The target is a DUF86 domain-containing protein from Chloroflexota, or possibly one domain of it: MSKKSPADYLRDLLQELDDIATFTSEGKPGFFTDAKTRKAVIRSYEVIGEIAKRLPDNLRNANPQVDWRKLIGFRDFLAHHYEEVILEFIWDAVDDLPALRATITKMLDDLVVGE

The starting design is a 69-residue minibinder: MTPEARRFARRIRRLLDRAGDQGDRDAAYDAIFGAIDEYGDDLTDEMWDAIGRALARYLRKREEREARQ

Predicted starting complex, target first:
């Protein structure tokens, strides 16, 4: 019944990364002062974690440079630690997303081109 | 606090304190997400509190490092 391929999951993941980039485009002060922005970022991380769980094991294992453990666990972490002190830690994670996006883009290109 | 939670709290604090002293964000991520991955639903409220306290210490050390010239 499901028609969603690994490539479809990777496209969805890229969309969430682009959404986070949009939500955080005004920088750290905007993130720290806008609860709506924070909720949006958290929601996107929840979707990213769900996608990471659903990717085929062989695809994750072939790309160990991605910290899949962090992506999957970040949802649970955010559910327990929304205190102001934790906002710095969440913001640090956003700084790492461009490298993740580059990797996911290459994974998608490899799947499509390797046909 | 149970003996398991006490051991967990000491371990996570040690890892995060070392990461903070060394300015090593990757080690801090590894400590936190390694614990979440290892324990999953077995993380108790006490263990989650211990993670939060260790993280707060880590962030204070990082802020202090950044404030020094």
């Amino acid at each position: 019944m499901s028609k969603k391929s690994p490539a479809d999951y990777l496209r969805d993941l890229l969309q969430e990364l682009d959404d986070i980039a949009t939500f955080t485009s005004e920088g750290k002060p905007g993130f720290f002062t806008d609860a709506k922005t924070r909720k949006a970022v958290i929601r996107s991380y929840e979707v990213i974690g769900e996608i990471a769980k659903r990717l085929p094991d062989n695809l994750r294992n072939a790309n160990p440079q991605v910290d899949w453990r962090k992506l999957i666990g970040f949802r649970d972490f955010l559910a327990h630690h929304y205190e102001e002190v934790i906002l710095e830690f969440i913001w640090d994670a956003v700084d790492d997303l461009p490298a993740l996006r580059a990797t996911i883009t290459k994974m998608l290109d490899d799947l499509v081109v390797g046909e | 606090m149970t003996p398991e939670a006490r051991r967990f709290a000491r371990r996570i604090r040690r890892l995060l304190d070392r990461a903070g002293d060394q300015g090593d964000r990757d080690a801090a991520y590894d400590a936190i997400f390694g614990a979440i991955d290892e324990y999953g639903d077995d993380l108790t409220d006490e263990m989650w509190d211990a993670i939060g306290r260790a993280l707060a210490r880590y962030l204070r050390k990082r802020e202090e490092r950044e404030a020094r010239q």

The site is mostly helical, with the target's F74, F77, V85 and F89 offering a hydrophobic surface. Around it lie the positively charged R69 and K70, the histidines H80 and H81, and the acidic E88, D92 and D96. The binder meets this site with its second and third helices. Throughout, residues numbered 67 or above are the target's, and lower numbers are the binder's.

Every structure and outcome here is computed by a predictive model, and none is measured at the bench. Each design adds replacements to the running best, initially the starting design, and is compared with it.

Do F33→L, G34→A and L55→V weaken the interaction between binder and target?

Result: Yes, the predicted interaction is much weaker. The binder's F33 lies against the target's K70, G73, F74, F77 and F89, and L55 shares the last two. Smaller side chains may leave this patch underfilled, though the model cannot place the new design reliably.

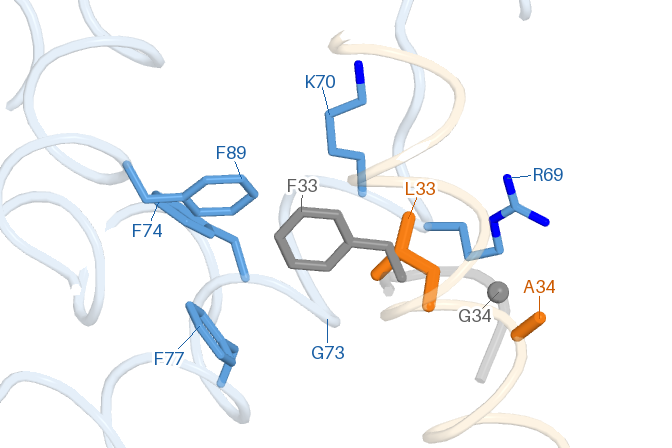
F33→L and G34→A near the target's R69, F77 and F89, with old side chains gray, new ones orange and target residues blue. The close-ups each come from a single predicted structure, whose polar contacts are dashed; only those that persist from model to model count as bonds in the text.

What's the binding verdict on D30→N, F33→V and G52→E?

Result: Unfavorable, with weaker predicted binding. Asparagine lacks the charge that pairs the binder's D30 with the target's R69, valine has less reach than F33, and glutamate adds charge where G52 makes no lasting contact. Without a dependable structure, all three remain suspects.

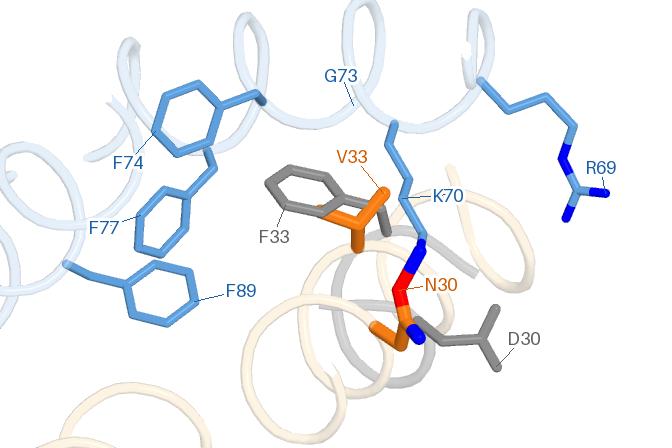
F33→V and D30→N beside the target's R69, K70 and F74.

Do I51→H, L55→K and R62→Q weaken or strengthen the binder's grip?

Result: They weaken the modelled grip. The new arrangement is uncertain, but lysine would bring a charge to the target's F77 and F89, and glutamine cannot keep R62's salt bridges to E88 and D92. The binder's I51 has no regular partner to lose.

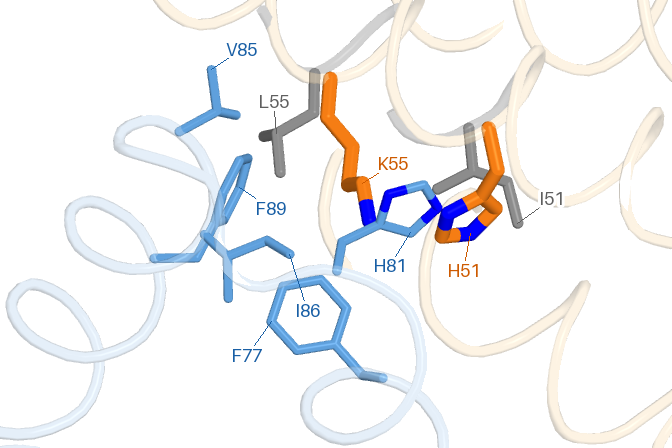
L55→K and I51→H with the target's F77, H81 and F89.

Do Y29→Q, F33→Y and L59→T weaken the interaction?

Result: Yes, they are predicted to weaken it. The binder's Y29 rests on the target's K70 and F89, and L59 on V85 and E88. Making these positions and F33 more polar may spoil hydrophobic packing, although no trustworthy complex emerges to show it.

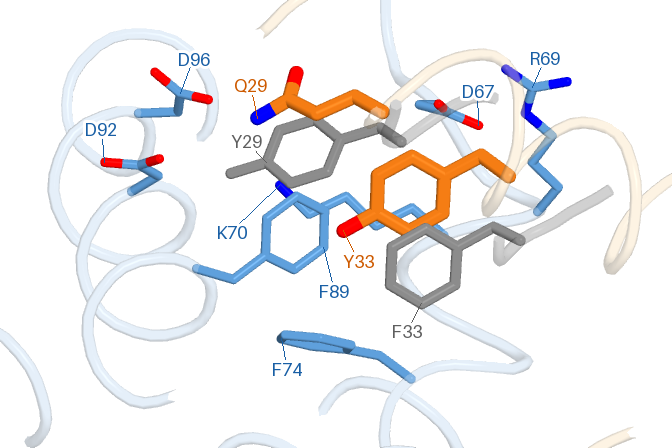
F33→Y and Y29→Q near the target's K70, F74 and F89.

What's the verdict on D30→W, W48→S and L55→I?

Result: Unfavorable, as computed binding falls sharply. The binder's W48 spreads across the target's D76, F77 and H80, a surface serine is too small to cover. Losing D30's salt bridge and reshaping L55 could also matter, but the new contacts are unresolved.

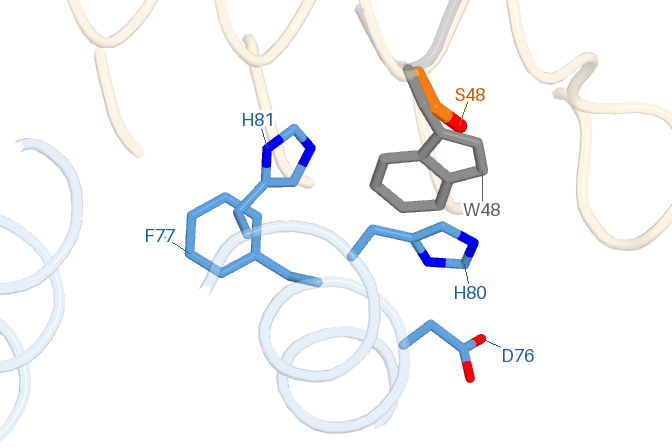
W48→S, laid onto the earlier design's pose, with the target's D76, F77, H80 and H81.

Do D30→I, F33→E and M47→L loosen or tighten the grip?

Result: They loosen the predicted grip greatly. The model finds no convincing fit. Glutamate would put a charge among the target's aromatic rings, a likely penalty, while isoleucine gives up the charge pairing with R69. The binder's M47 has no consistent contact to begin with.

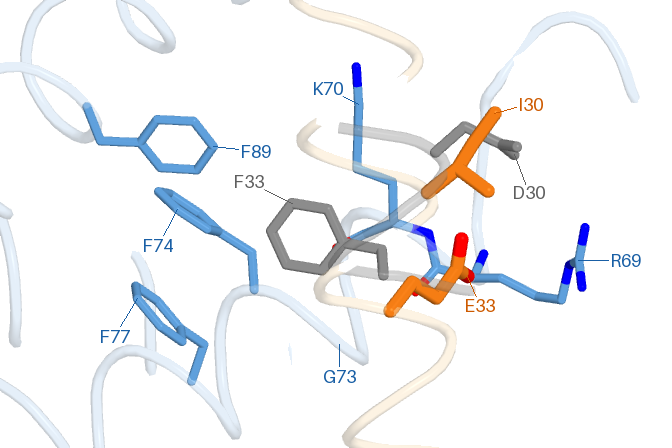
F33→E and D30→I beside the target's R69, F74 and F77.

Do R25→K, W48→H and R62→K weaken the interaction?

Result: No, the modelled interaction is essentially unaffected. The binder's K25 keeps the salt bridge to the target's D96 but loses a hydrogen bond to the D92 backbone, and K62 pairs with D92 alone. H48 retains only H80, while I51 gains contact with H81. Preserving both charges and a ring may cushion the losses. The running best stays unchanged.

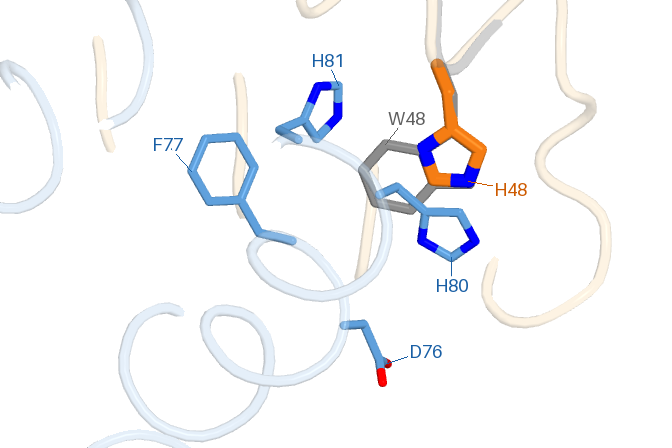
W48→H with the target's D76, F77, H80 and H81.

What's the binding verdict on G23→S, A28→F and D30→I?

Result: Unfavorable, with weaker binding expected. Of the original binder residues, only D30 steadily engages the target, so its lost bridge to R69 is one candidate cause. With the new placement in doubt, extra bulk at 28 or the altered loop at 23 could also be responsible.

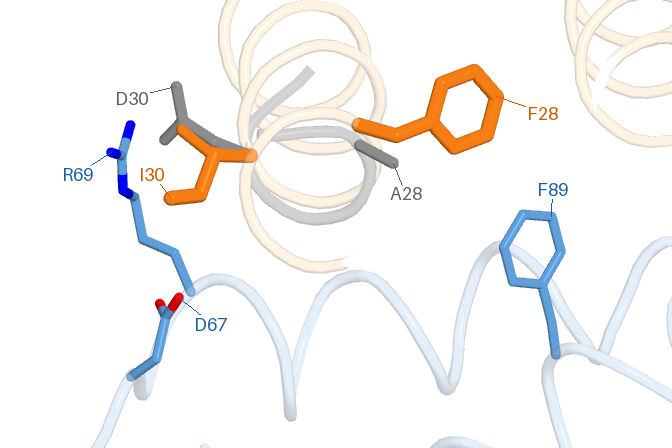
D30→I and A28→F with the target's D67, R69 and F89.

Do W48→K, L59→P and R62→D weaken or strengthen the binder's hold?

Result: They weaken the predicted hold severely. No reliable structure results, but chemistry suggests reasons: lysine lacks tryptophan's broad ring, proline tends to break helices, and aspartate would face the target's similarly charged E88 and D92.

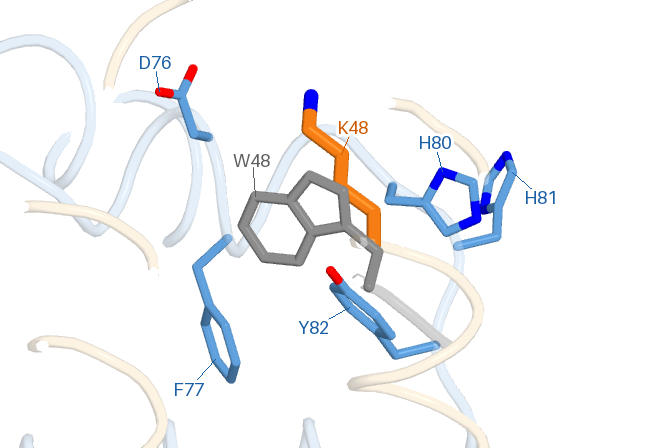
W48→K near the target's D76, F77 and H80.

Do D30→I, L55→G and L59→A weaken the interaction?

Result: Yes, by a wide margin in the prediction. The binder's two leucines cover the target's F77, V85, E88 and F89. Trimming both probably strips much of that packing, on top of losing D30's charge, though the resulting geometry is unclear.

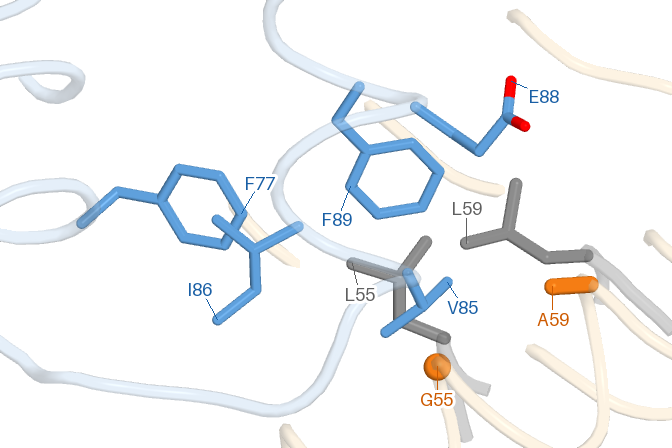
L55→G and L59→A opposite the target's F77, V85, E88 and F89.

What's the verdict on R25→L, Y29→P and L55→F?

Result: Unfavorable, with far weaker modelled binding. The binder's position becomes uncertain. Leucine cannot form a salt bridge with the target's D96, proline removes a ring and may distort the second helix, and phenylalanine might crowd F77 and F89.

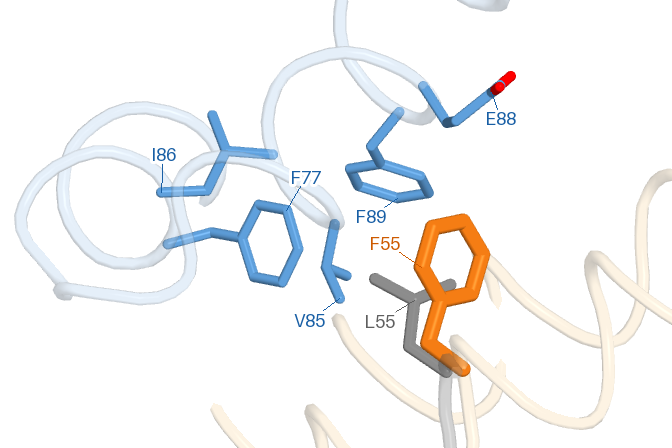
L55→F beside the target's F77, V85 and F89.

Do G34→L, D37→I and R62→F loosen or tighten the grip?

Result: They loosen the computed grip substantially. The binder's G34 just grazes the target's R69 and D37 leans on it, so larger greasy groups may fit poorly there. Phenylalanine also forfeits R62's salt bridges. The predicted complex is too doubtful to separate these explanations.

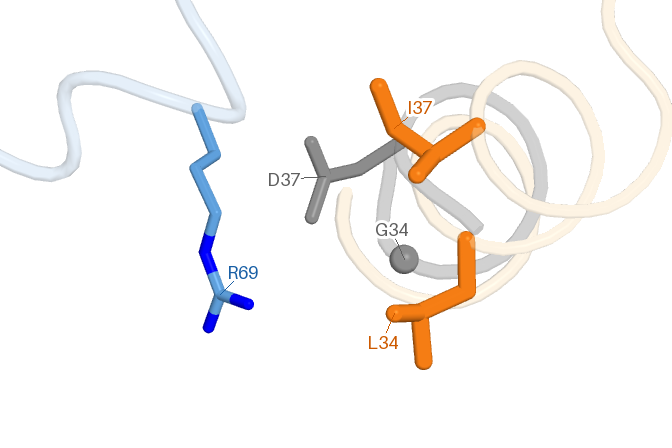
D37→I and G34→L next to the target's R69.

Do F33→A, I36→M and R62→K weaken the interaction?

Result: Yes, the predicted interaction weakens, and the starting design remains the running best. K62 has already appeared in a neutral design, so suspicion falls more on the missing F33 ring or on replacing I36, which touches the target's F77. There is no settled structure to check this against.

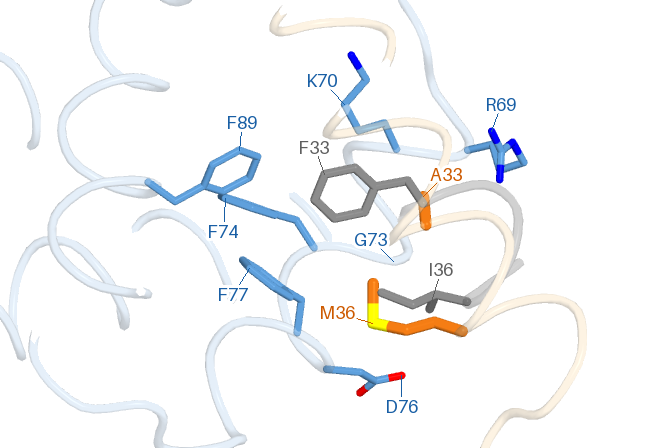
F33→A and I36→M with the target's G73, F74, F77 and F89.

What's the binding verdict on R25→K, I51→Q and L59→Y?

Result: Favorable, with much stronger predicted binding, and all three enter the running best. The binder's Q51 hydrogen bonds to the target's H81, giving an idle position a polar partner. Y59 lies against E88, F89 and D92, where leucine reached V85 and E88. K25 keeps arginine's bonds to D96 and the D92 backbone and also rests against D92, while the unchanged Y29 gains a hydrogen bond to D96. These additions plausibly help, but no single replacement can claim the gain.

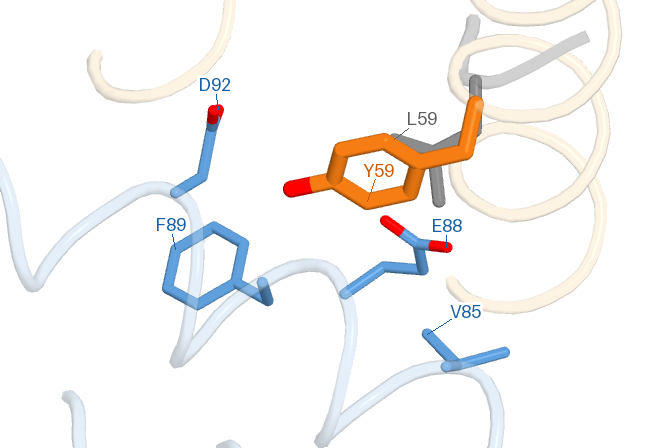
L59→Y with the target's V85, E88, F89 and D92.

Do D30→R and W48→Y weaken or strengthen the grip?

Result: They weaken the modelled grip. The binder's D30 pairs with the target's R69 despite sitting near the acidic D67, whereas R30 finds no lasting partner. Y48 keeps H80 and H81 but loses D76 and F77, and K25's backbone hydrogen bond to D92 disappears. Both the reversed charge and the smaller ring may contribute.

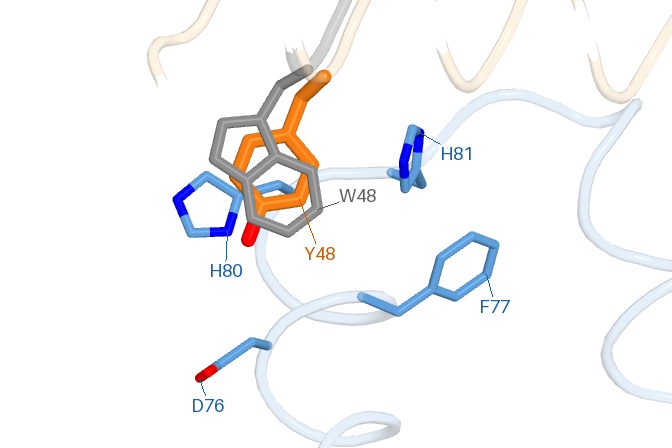
W48→Y beside the target's D76, F77, H80 and H81.

Do F33→Y, I36→R and Y59→F weaken the interaction?

Result: Yes, the computed interaction is far weaker. A hydroxyl at binder position 33 and a charge at 36 may be costly to bury against the target's aromatic patch. Position 59 loses its hydroxyl too, and the model offers no credible arrangement for judging the three.

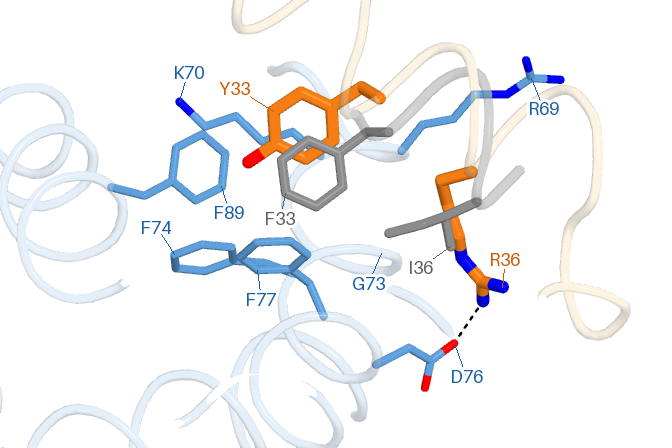
F33→Y and I36→R near the target's G73, F74 and F77.

What's the verdict on D30→Y, F33→I and W48→T?

Result: Unfavorable, with a large drop in predicted binding. The binder trades two broad rings for short branched side chains and loses its charged partner for the target's R69. That probably removes too much contact, though where this design would sit is unknown.

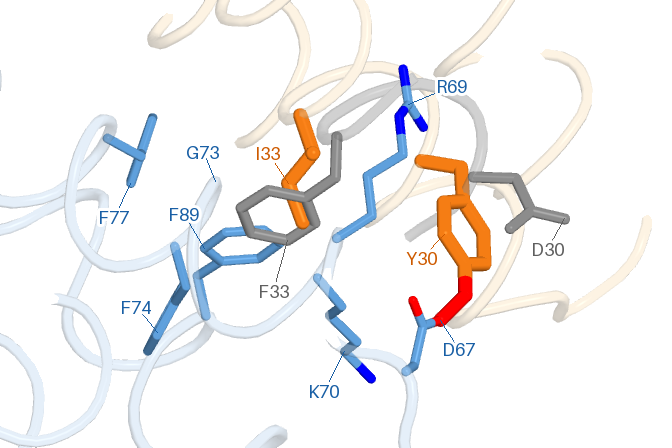
F33→I and D30→Y with the target's D67, R69, F74 and F89.

Do D24→S, Y29→F and A35→S loosen or tighten the grip?

Result: They tighten the predicted grip, and all three carry forward. The binder's F29 gives up tyrosine's hydrogen bond to the target's D96, keeps K70 and F89, and adds packing against D92 and A93. Elsewhere, K25 gains a salt bridge to D95, while D26 comes near the like-charged D96. A snugger ring is a plausible explanation, but the serines, which make no steady target contact, could act indirectly.

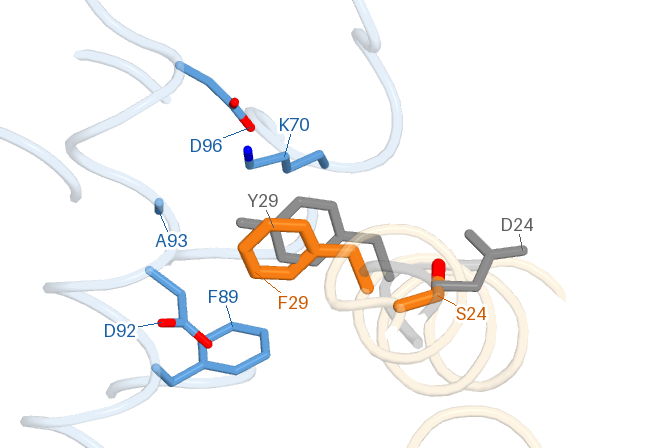
Y29→F and D24→S with the target's K70, F89, D92, A93 and D96.

Do Y59→L and E63→R weaken the interaction?

Result: No, the predicted interaction tightens, and both replacements are kept. Restoring the binder's L59 sacrifices hydrogen bonds to the target's D92 and the F89 backbone, leaving hydrophobic contact with V85 and F89. R63 forms a salt bridge with E88, which R62 releases, whereas E63 had no regular partner. F33 also regains F77, and W48 hydrogen bonds to H80. A positive charge probably suits this acidic edge better than a negative one, although the two replacements are not tested separately.

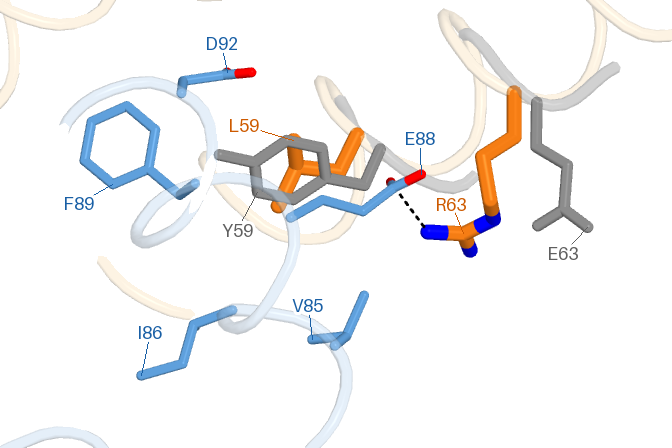
Y59→L and E63→R beside the target's V85, E88, F89 and D92.

That design is the best overall and is predicted to bind far more strongly than the start. It carries D24→S, R25→K, Y29→F, A35→S, I51→Q and E63→R.

Its sequence is: MTPEARRFARRIRRLLDRAGDQGSKDAAFDAIFGSIDEYGDDLTDEMWDAQGRALARYLRKRREREARQ

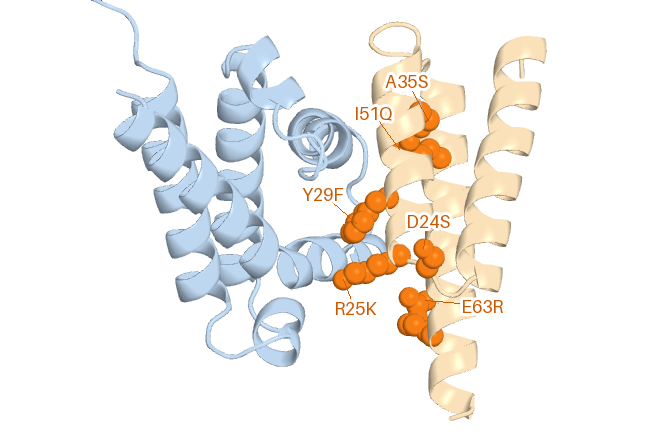
The final complex, with the target pale blue, the binder pale orange and side chains that differ from the start as orange spheres.

For this target, the predictions favor a well-filled hydrophobic center. The binder's F29 and F33, supported by I32, I36, L55 and L59, cover the surface around the target's F77 and F89. Every design that replaces F33 or L55 fares worse, though always with other replacements alongside. Position 48 appears to want a ring against the target's H80, with tryptophan covering the most and histidine tolerated in one combination.

Around that center, the predictions favor complementary polar groups: positive side chains at binder positions 25, 62 and 63 for the target's D96, D92 and E88, aspartate at 30 for R69, and a hydrogen-bonding glutamine at 51 for H81. They argue against shrinking the central side chains, burying charges among them, placing acids opposite the target's acidic edge, or putting proline in either contact helix.